Fitting a two-helix minibinder to a response regulator receiver protein

The surface covered by the binder lay partly along a helix and partly across neighboring loops of a response regulator receiver protein from Magnetococcus marinus. The helix offered both acidic and nonpolar side chains, and the loops included a proline among several basic residues. All structures and outcomes here came from computation, not from experiment.

Target sequence: MQRNGSGRKSCGTHRKVLVVDDSEDNRVLLSHYLEEYDQEVVEAVDGHEAIDKFIENNACIDLVLMDLQMPGCDGLSATQRIREWEKAHSVPRVPIVVLSAHATESHRSSSFNAGCDEFVIKPIRRKRLKKIMAQFISDR

Starting binder, 63 residues: NEEEDDELYRKLVRLIELEENFREAKKNDKDPERLLYIRAAIKQVRREIREILRRLLRARRNR

This is the structural model for those sequences.
């Protein structure tokens, strides 16, 4: 039918935010902050699961919150693979916000080079998440 | 509420600081008593964080 304001196809189910973090405490925090929005939270505990969940739910994902440092497949690798998948399947880019415990200029630059749309220091404040949601989601 | 959100935020900041202190202590001086102290502090802060989260999640249900 019609595309969303971001150019995405209509989602057949609830809109989603993909939350990727290997820390249960951080995932629960983000889920708590996201309760005031209409999006459902989809969780992933590492980069491999993030990619699987992204592909499985792509049409419904409005935003990815991606932890930078995770065992195995880290957040930069996951971000890059998501961007490659989007290009290969000719789907619009989903906003990806990287969350990092420590912000060096190198980590910030690497995150944008991998294809993220924003870089934020952990832990994220509720007010900062509100700005991210307004910036990337409410424009639909 | 905002007051509990601010408390949660402060605990998470402290947890990140303690984890950094642990990593640096393990790397640099490896004092086993200091490592045990930091480890115990991390465990305590995580318990406090989980208690706050449980209260916030339960309070979301209106009465």
């Amino acid at each position: 039918m019609q595309r969303n304001g971001s150019g995405r196809k209509s989602c057949g189910t609830h809109r989603k935010v993909l939350v990727v973090d290997d820390s249960e405490d951080n995932r629960v925090l983000l889920s708590h902050y996201l309760e005031e929005y209409d999006q459902e939270v989809v969780e992933a505990v590492d980069g491999h699961e993030a990619i699987d969940k992204f592909i499985e739910n792509n049409a419904c994902i409005d935003l990815v919150l991606m932890d930078l440092q995770m065992p195995g497949c880290d957040g930069l690798s996951a971000t890059q693979r998501i961007r490659e998948w989007e290009k290969a399947h000719s789907v619009p880019r989903v906003p990806i916000v990287v969350l990092s415990a420590h912000a060096t200029e190198s980590h910030r630059s690497s995150s944008f080079n991998a294809g993220c749309d924003e870089f934020v220091i952990k832990p994220i404040r509720r007010k900062r998440l509100k700005k991210i949601m307004a910036q990337f989601i409410s424009d639909r | 509420n905002e007051e509990e959100d601010d408390e949660l935020y402060r605990k998470l900041v402290r947890l990140i600081e303690l984890e950094e202190n642990f990593r640096e202590a393990k790397k640099n001086d490896k004092d086993p008593e200091r490592l045990l102290y930091i480890r115990a502090a991390i465990k305590q802060v995580r318990r406090e964080i989980r208690e706050i989260l449980r209260r916030l999640l339960r309070a979301r249900r209106n009465r």

The binder's first helix lay against target L29 and the stretch from K122 to R126, while its second ran past target D25, V28, H32 and E35. Every substitution below was made in the binder, on the running best, which at first was the starting design.

The first variant combined D5G and L12E. D5 had formed a hydrogen bond with target H32 and a salt bridge with R126, and L12 had rested against target L29 and P123. The pair was predicted to destabilize the complex, and no reliable binding arrangement emerged. Glycine removes the charge and tends to weaken helices, while glutamate brings a charge to a nonpolar patch, so either could have been responsible.

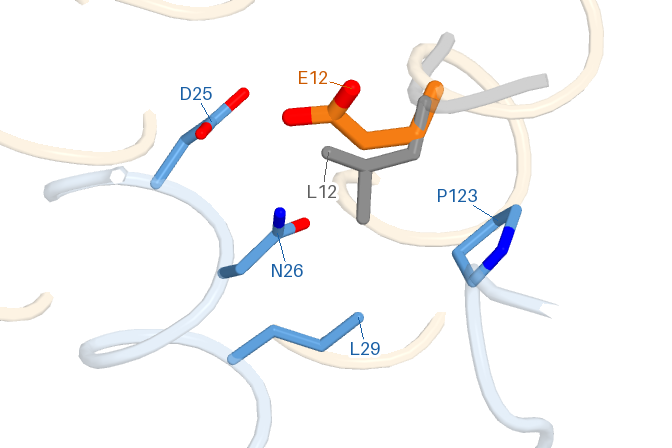
L12E near target D25, N26, L29 and P123, with the old side chain gray, the new one orange and target residues blue. In every panel, a dashed line is a polar contact in that particular model; the text counts only contacts that most of the models share.

D5E was then paired with Y9F, replacing the partner of target H32 and R126 and a tyrosine that lay along target P123, I124 and R125. The score was about level, and the starting design stayed. E5 kept the salt bridge to R126 without the hydrogen bond to H32, and F9 still covered P123 and R125. Preserving the acid and the ring probably preserved what mattered.

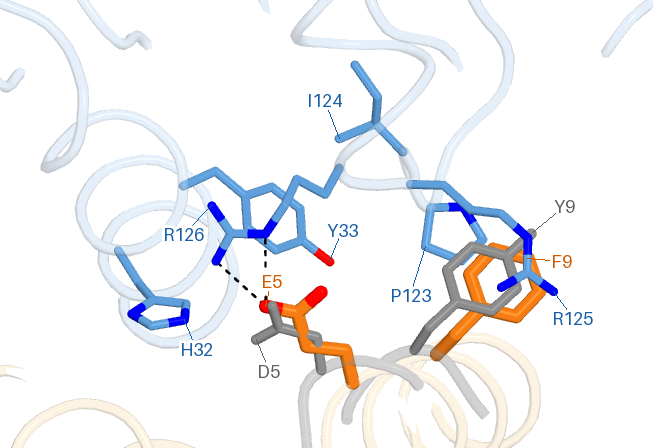
D5E and Y9F with target H32, Y33 and P123 to R126.

V13W and R50Y changed a valine touching target P123 and an arginine salt-bridged to target D25. This variant was a poorer predicted binder and could not be placed with confidence. Tryptophan may have been too bulky beside the proline, and tyrosine could not replace the charge pairing.

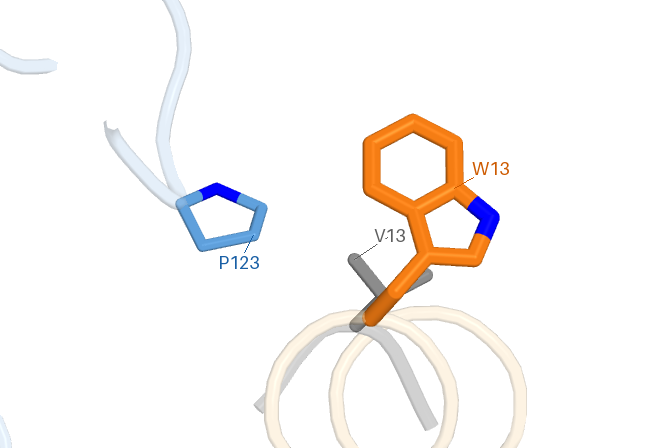
V13W beside target P123.

V13A came next with L56I, at the contacts with target P123 and H32, respectively. They were predicted to be harmless, but were not kept. Both new residues held those contacts, suggesting that alanine sufficed at 13. Binder L15 and R46 gained contact with target D25, while D5 lost its hydrogen bond, I49 left D25 and R60 no longer lay against target E35.

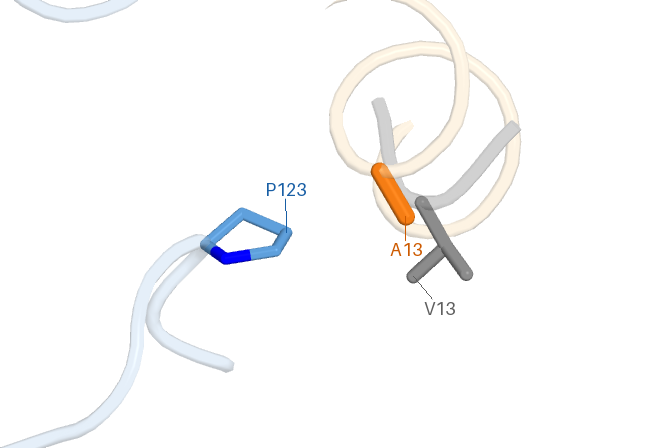
V13A beside target P123.

Another variant carried Y9Q, I49R and R60Y. Y9 had covered target P123 to R125, I49 had touched target D25, and R60 had been salt-bridged to target E35. The result was inferior by the score, with its docking uncertain. Losing the flat ring at 9 was a plausible cause, though the other substitutions could have contributed.

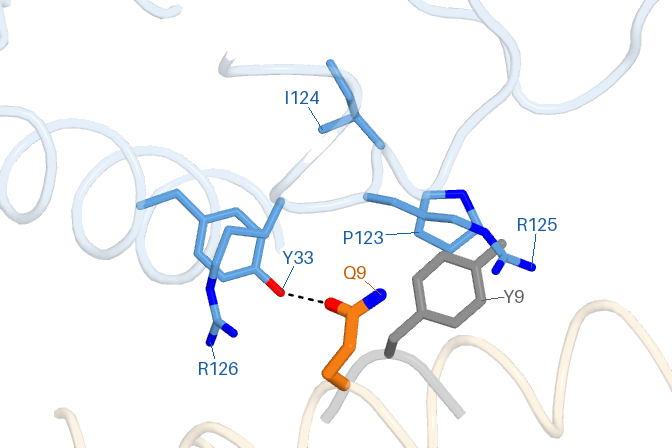
Y9Q with target Y33 and P123 to R126.

D5N and Y9V again altered the partner of target H32 and R126 and the ring over the target loop. Together they were predicted to be harmful, leaving no dependable model of the complex. Asparagine resembles aspartate but cannot form a salt bridge, and valine probably covered too little of the loop.

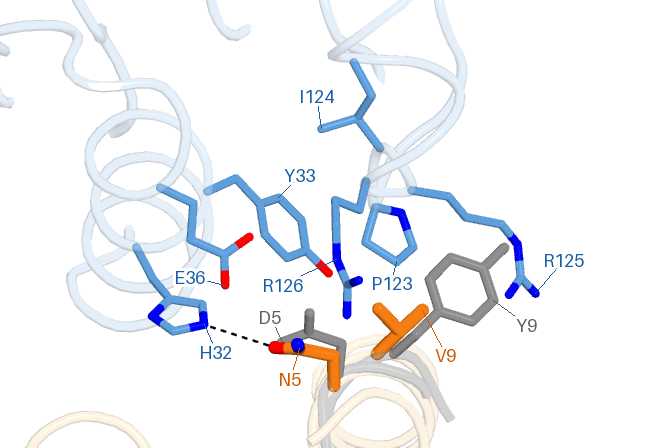
D5N and Y9V with target H32, Y33, E36 and P123 to R126.

Y9H changed the same ring, alongside E20S at a residue that only grazed target H102. Predicted binding hardly moved, and the running best was retained. H9 lay against target P123 and R125 and hydrogen-bonded to the latter, S20 had no lasting contact, and D5 lost its bond to target H32. A smaller, more polar ring apparently served at 9.

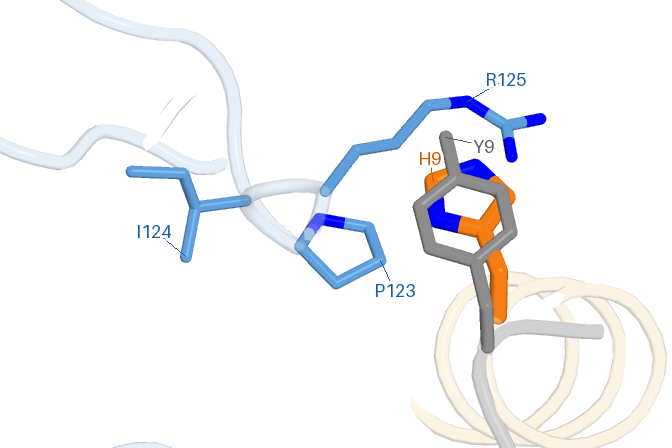
Y9H beside target P123, I124 and R125.

L12Q and R46E replaced the leucine against target L29 and P123 and an arginine at the fringe of target D25. This variant was a better predicted binder and became the running best. Q12 kept only the P123 contact, and E46 remained marginal. Binder R50 now rested on D25 as well as pairing with its charge, and L53 reached L29, although the D5 hydrogen bond and the Y9 contact with target I124 disappeared. The second helix may have settled more favorably, but neither substitution could be credited alone.

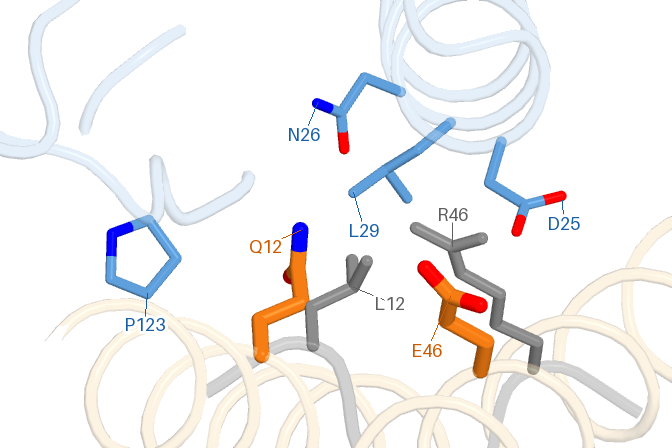
L12Q and R46E with target D25, N26, L29 and P123.

On this background, Q12K and L57V altered the residues touching target P123 and V28, respectively. The changes were predicted to destabilize the complex, and the binder's position became uncertain. Both charged residues tried at 12 had now appeared in poorer variants, hinting that the site preferred a neutral one, though the shorter valine might also have failed to reach V28.

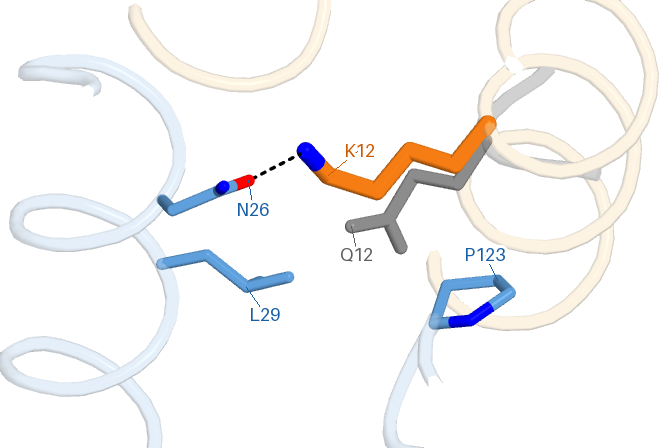
Q12K near target N26, L29 and P123.

D5A and L56S were applied to the aspartate paired with target R126 and the leucine against target H32. The score put this variant below the running best, and no convincing arrangement was found. Both substitutions shortened a side chain, presumably sacrificing a salt bridge and some nonpolar contact.

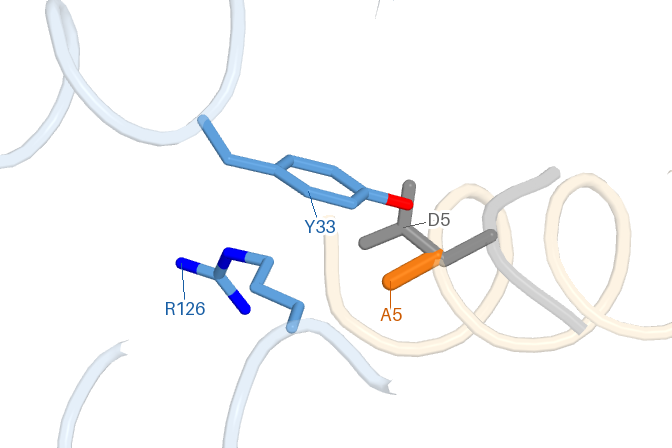
D5A near target Y33 and R126.

D6K was tested with E46M. D6 had formed a salt bridge with target R125, whereas E46 had only brushed target D25. The pair was predicted to be very harmful, and the modelled placement was unreliable. Lysine facing an arginine would turn attraction into repulsion, the likelier explanation, although an effect of methionine could not be excluded.

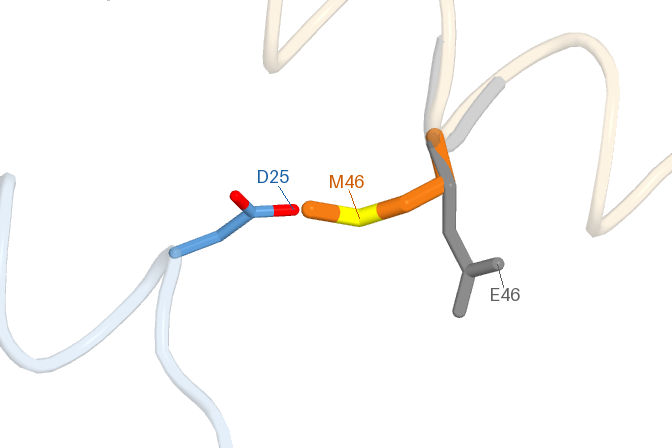
E46M near target D25, with the variant laid onto the earlier design's pose.

I16Q and R50D replaced an isoleucine nestled against target A101, K122 and P123 and the arginine paired with target D25. This was a much poorer predicted binder, without a trustworthy fit. Aspartate would be expected to repel D25, and glutamine probably suited the nonpolar contacts of I16 less well.

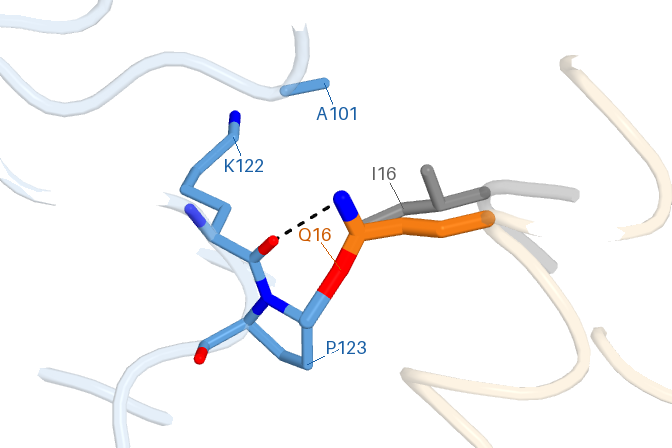
I16Q beside target A101, K122 and P123.

D5E, Y9F and V13A were then brought together. The old residues had contacted target R126, the P123 and R125 pair, and P123, respectively. The combination was predicted to stabilize the complex greatly and became the running best. E5 kept the salt bridge and also leaned on target Y33, while F9 and A13 preserved their predecessors' contacts. Glutamate's extra reach may have helped, but one added contact hardly explained so large a gain. All three substitutions had appeared earlier in variants with level scores, so their value seemed to depend on each other or on the Q12 and E46 background.

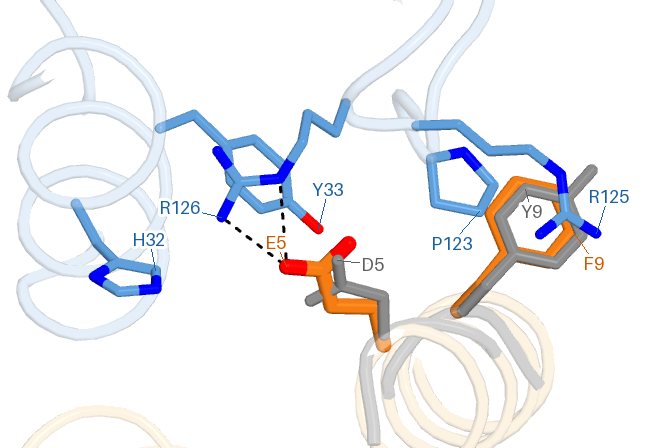
D5E and Y9F with target H32, Y33, P123, R125 and R126.

E2R, L8W and L56S followed. E2 had made no persistent contact, L8 had lain against target L29, and L56 by now only skimmed target H32. The variant was far inferior by the score, with no well-defined docking. Tryptophan may have crowded the space around L29, although serine at 56 had also featured in an earlier loss.

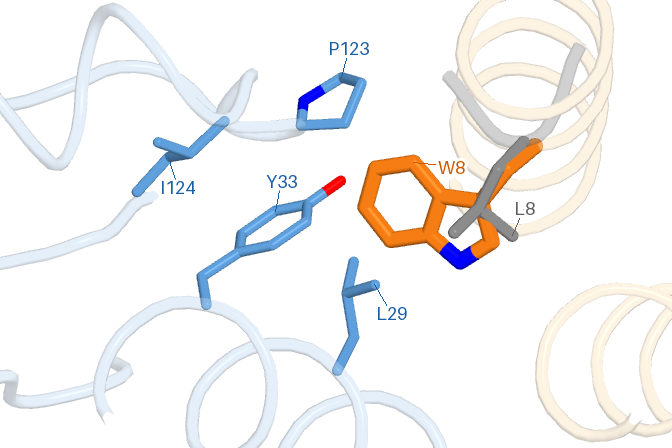
L8W among target L29, Y33, P123 and I124.

E5R and F9Y changed the glutamate touching target Y33 and R126 and the ring over target P123 and R125. They were predicted to destabilize the complex severely, and its geometry was left in doubt. Since tyrosine had been accommodated at 9 before, suspicion fell mainly on placing a positive charge opposite R126.

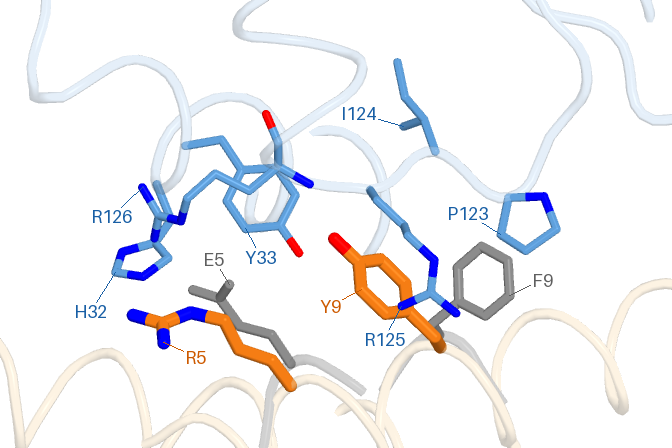
E5R and F9Y with target H32, Y33 and P123 to R126, the variant laid onto the earlier design's pose.

L8I and R60A replaced the leucine against target L29 and an arginine that touched target H32 and was salt-bridged to E35. The pair was predicted to be helpful and was carried forward. I8 kept the L29 contact, while A60 made only a glancing approach to H32. Binder F9 reached target I124 and Q12 gained a hydrogen bond to target N26, though I49 left D25. The E35 salt bridge was evidently dispensable here, and a small shift in seating may have favored the first helix.

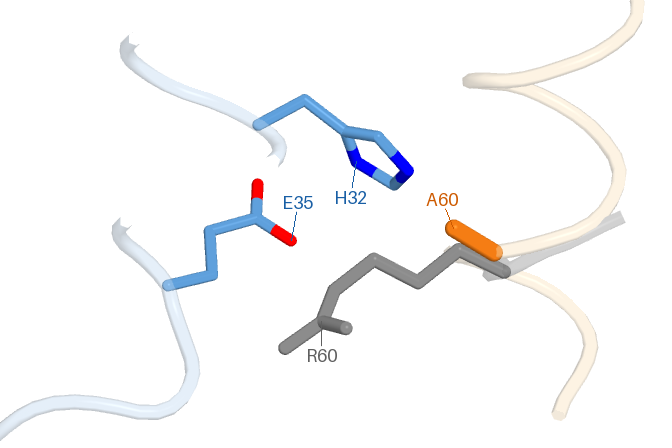
R60A near target H32 and E35.

D6E and R54A altered the partner of target R125 and an arginine with no regular target contact. They were predicted to be neutral and were not adopted. E6 kept the salt bridge and also lay against R125, while A54 stayed clear of the target. Charge seemed to matter more than length at 6.

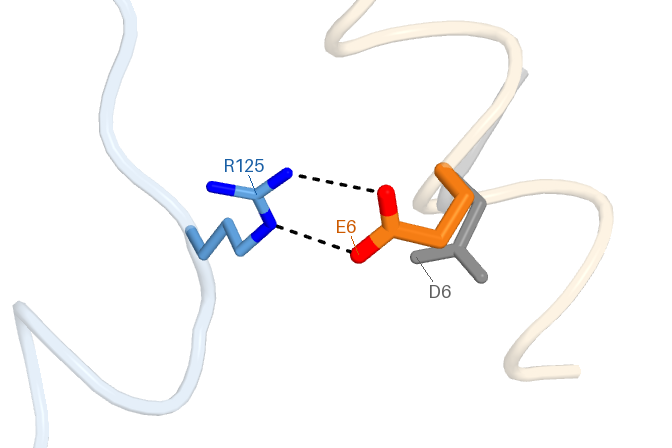
D6E beside target R125.

The best design overall carried D5E, L8I, Y9F, L12Q, V13A, R46E and R60A. It was a far better predicted binder than the start, with a confidently modelled interface.

Final binder: NEEEEDEIFRKQARLIELEENFREAKKNDKDPERLLYIRAAIKQVEREIREILRRLLRAARNR

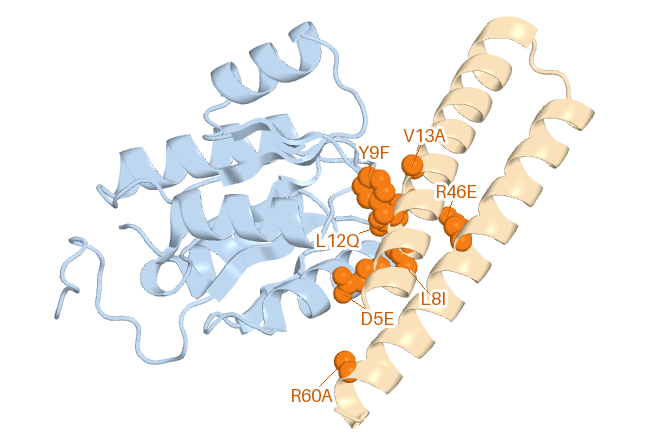
The final complex, with the target pale blue, the binder pale orange and side chains that differ from the start as orange spheres.

For this target, the predictions favored acids at binder positions 5 and 6, facing target R126 and R125, and arginine at 50, facing target D25. Around target P123 they favored a ring at 9, a small residue at 13 and a neutral one at 12, where glutamine could also hydrogen-bond to target N26. Aliphatic residues completed the interface, with binder I8 against target L29, I16 against A101 and K122, and L53, L56 and L57 along the target helix from D25 to H32. The salt bridge from position 60 was not needed.

The predictions argued against removing or reversing the charges at 5, 6 and 50, and against a charge at 12, tryptophan at 8 or 13, loss of the ring at 9, or polar replacements at 16 and 56. Because substitutions were always tested in groups, these preferences remained inferences, best supported at positions tried repeatedly, such as 5 and 9.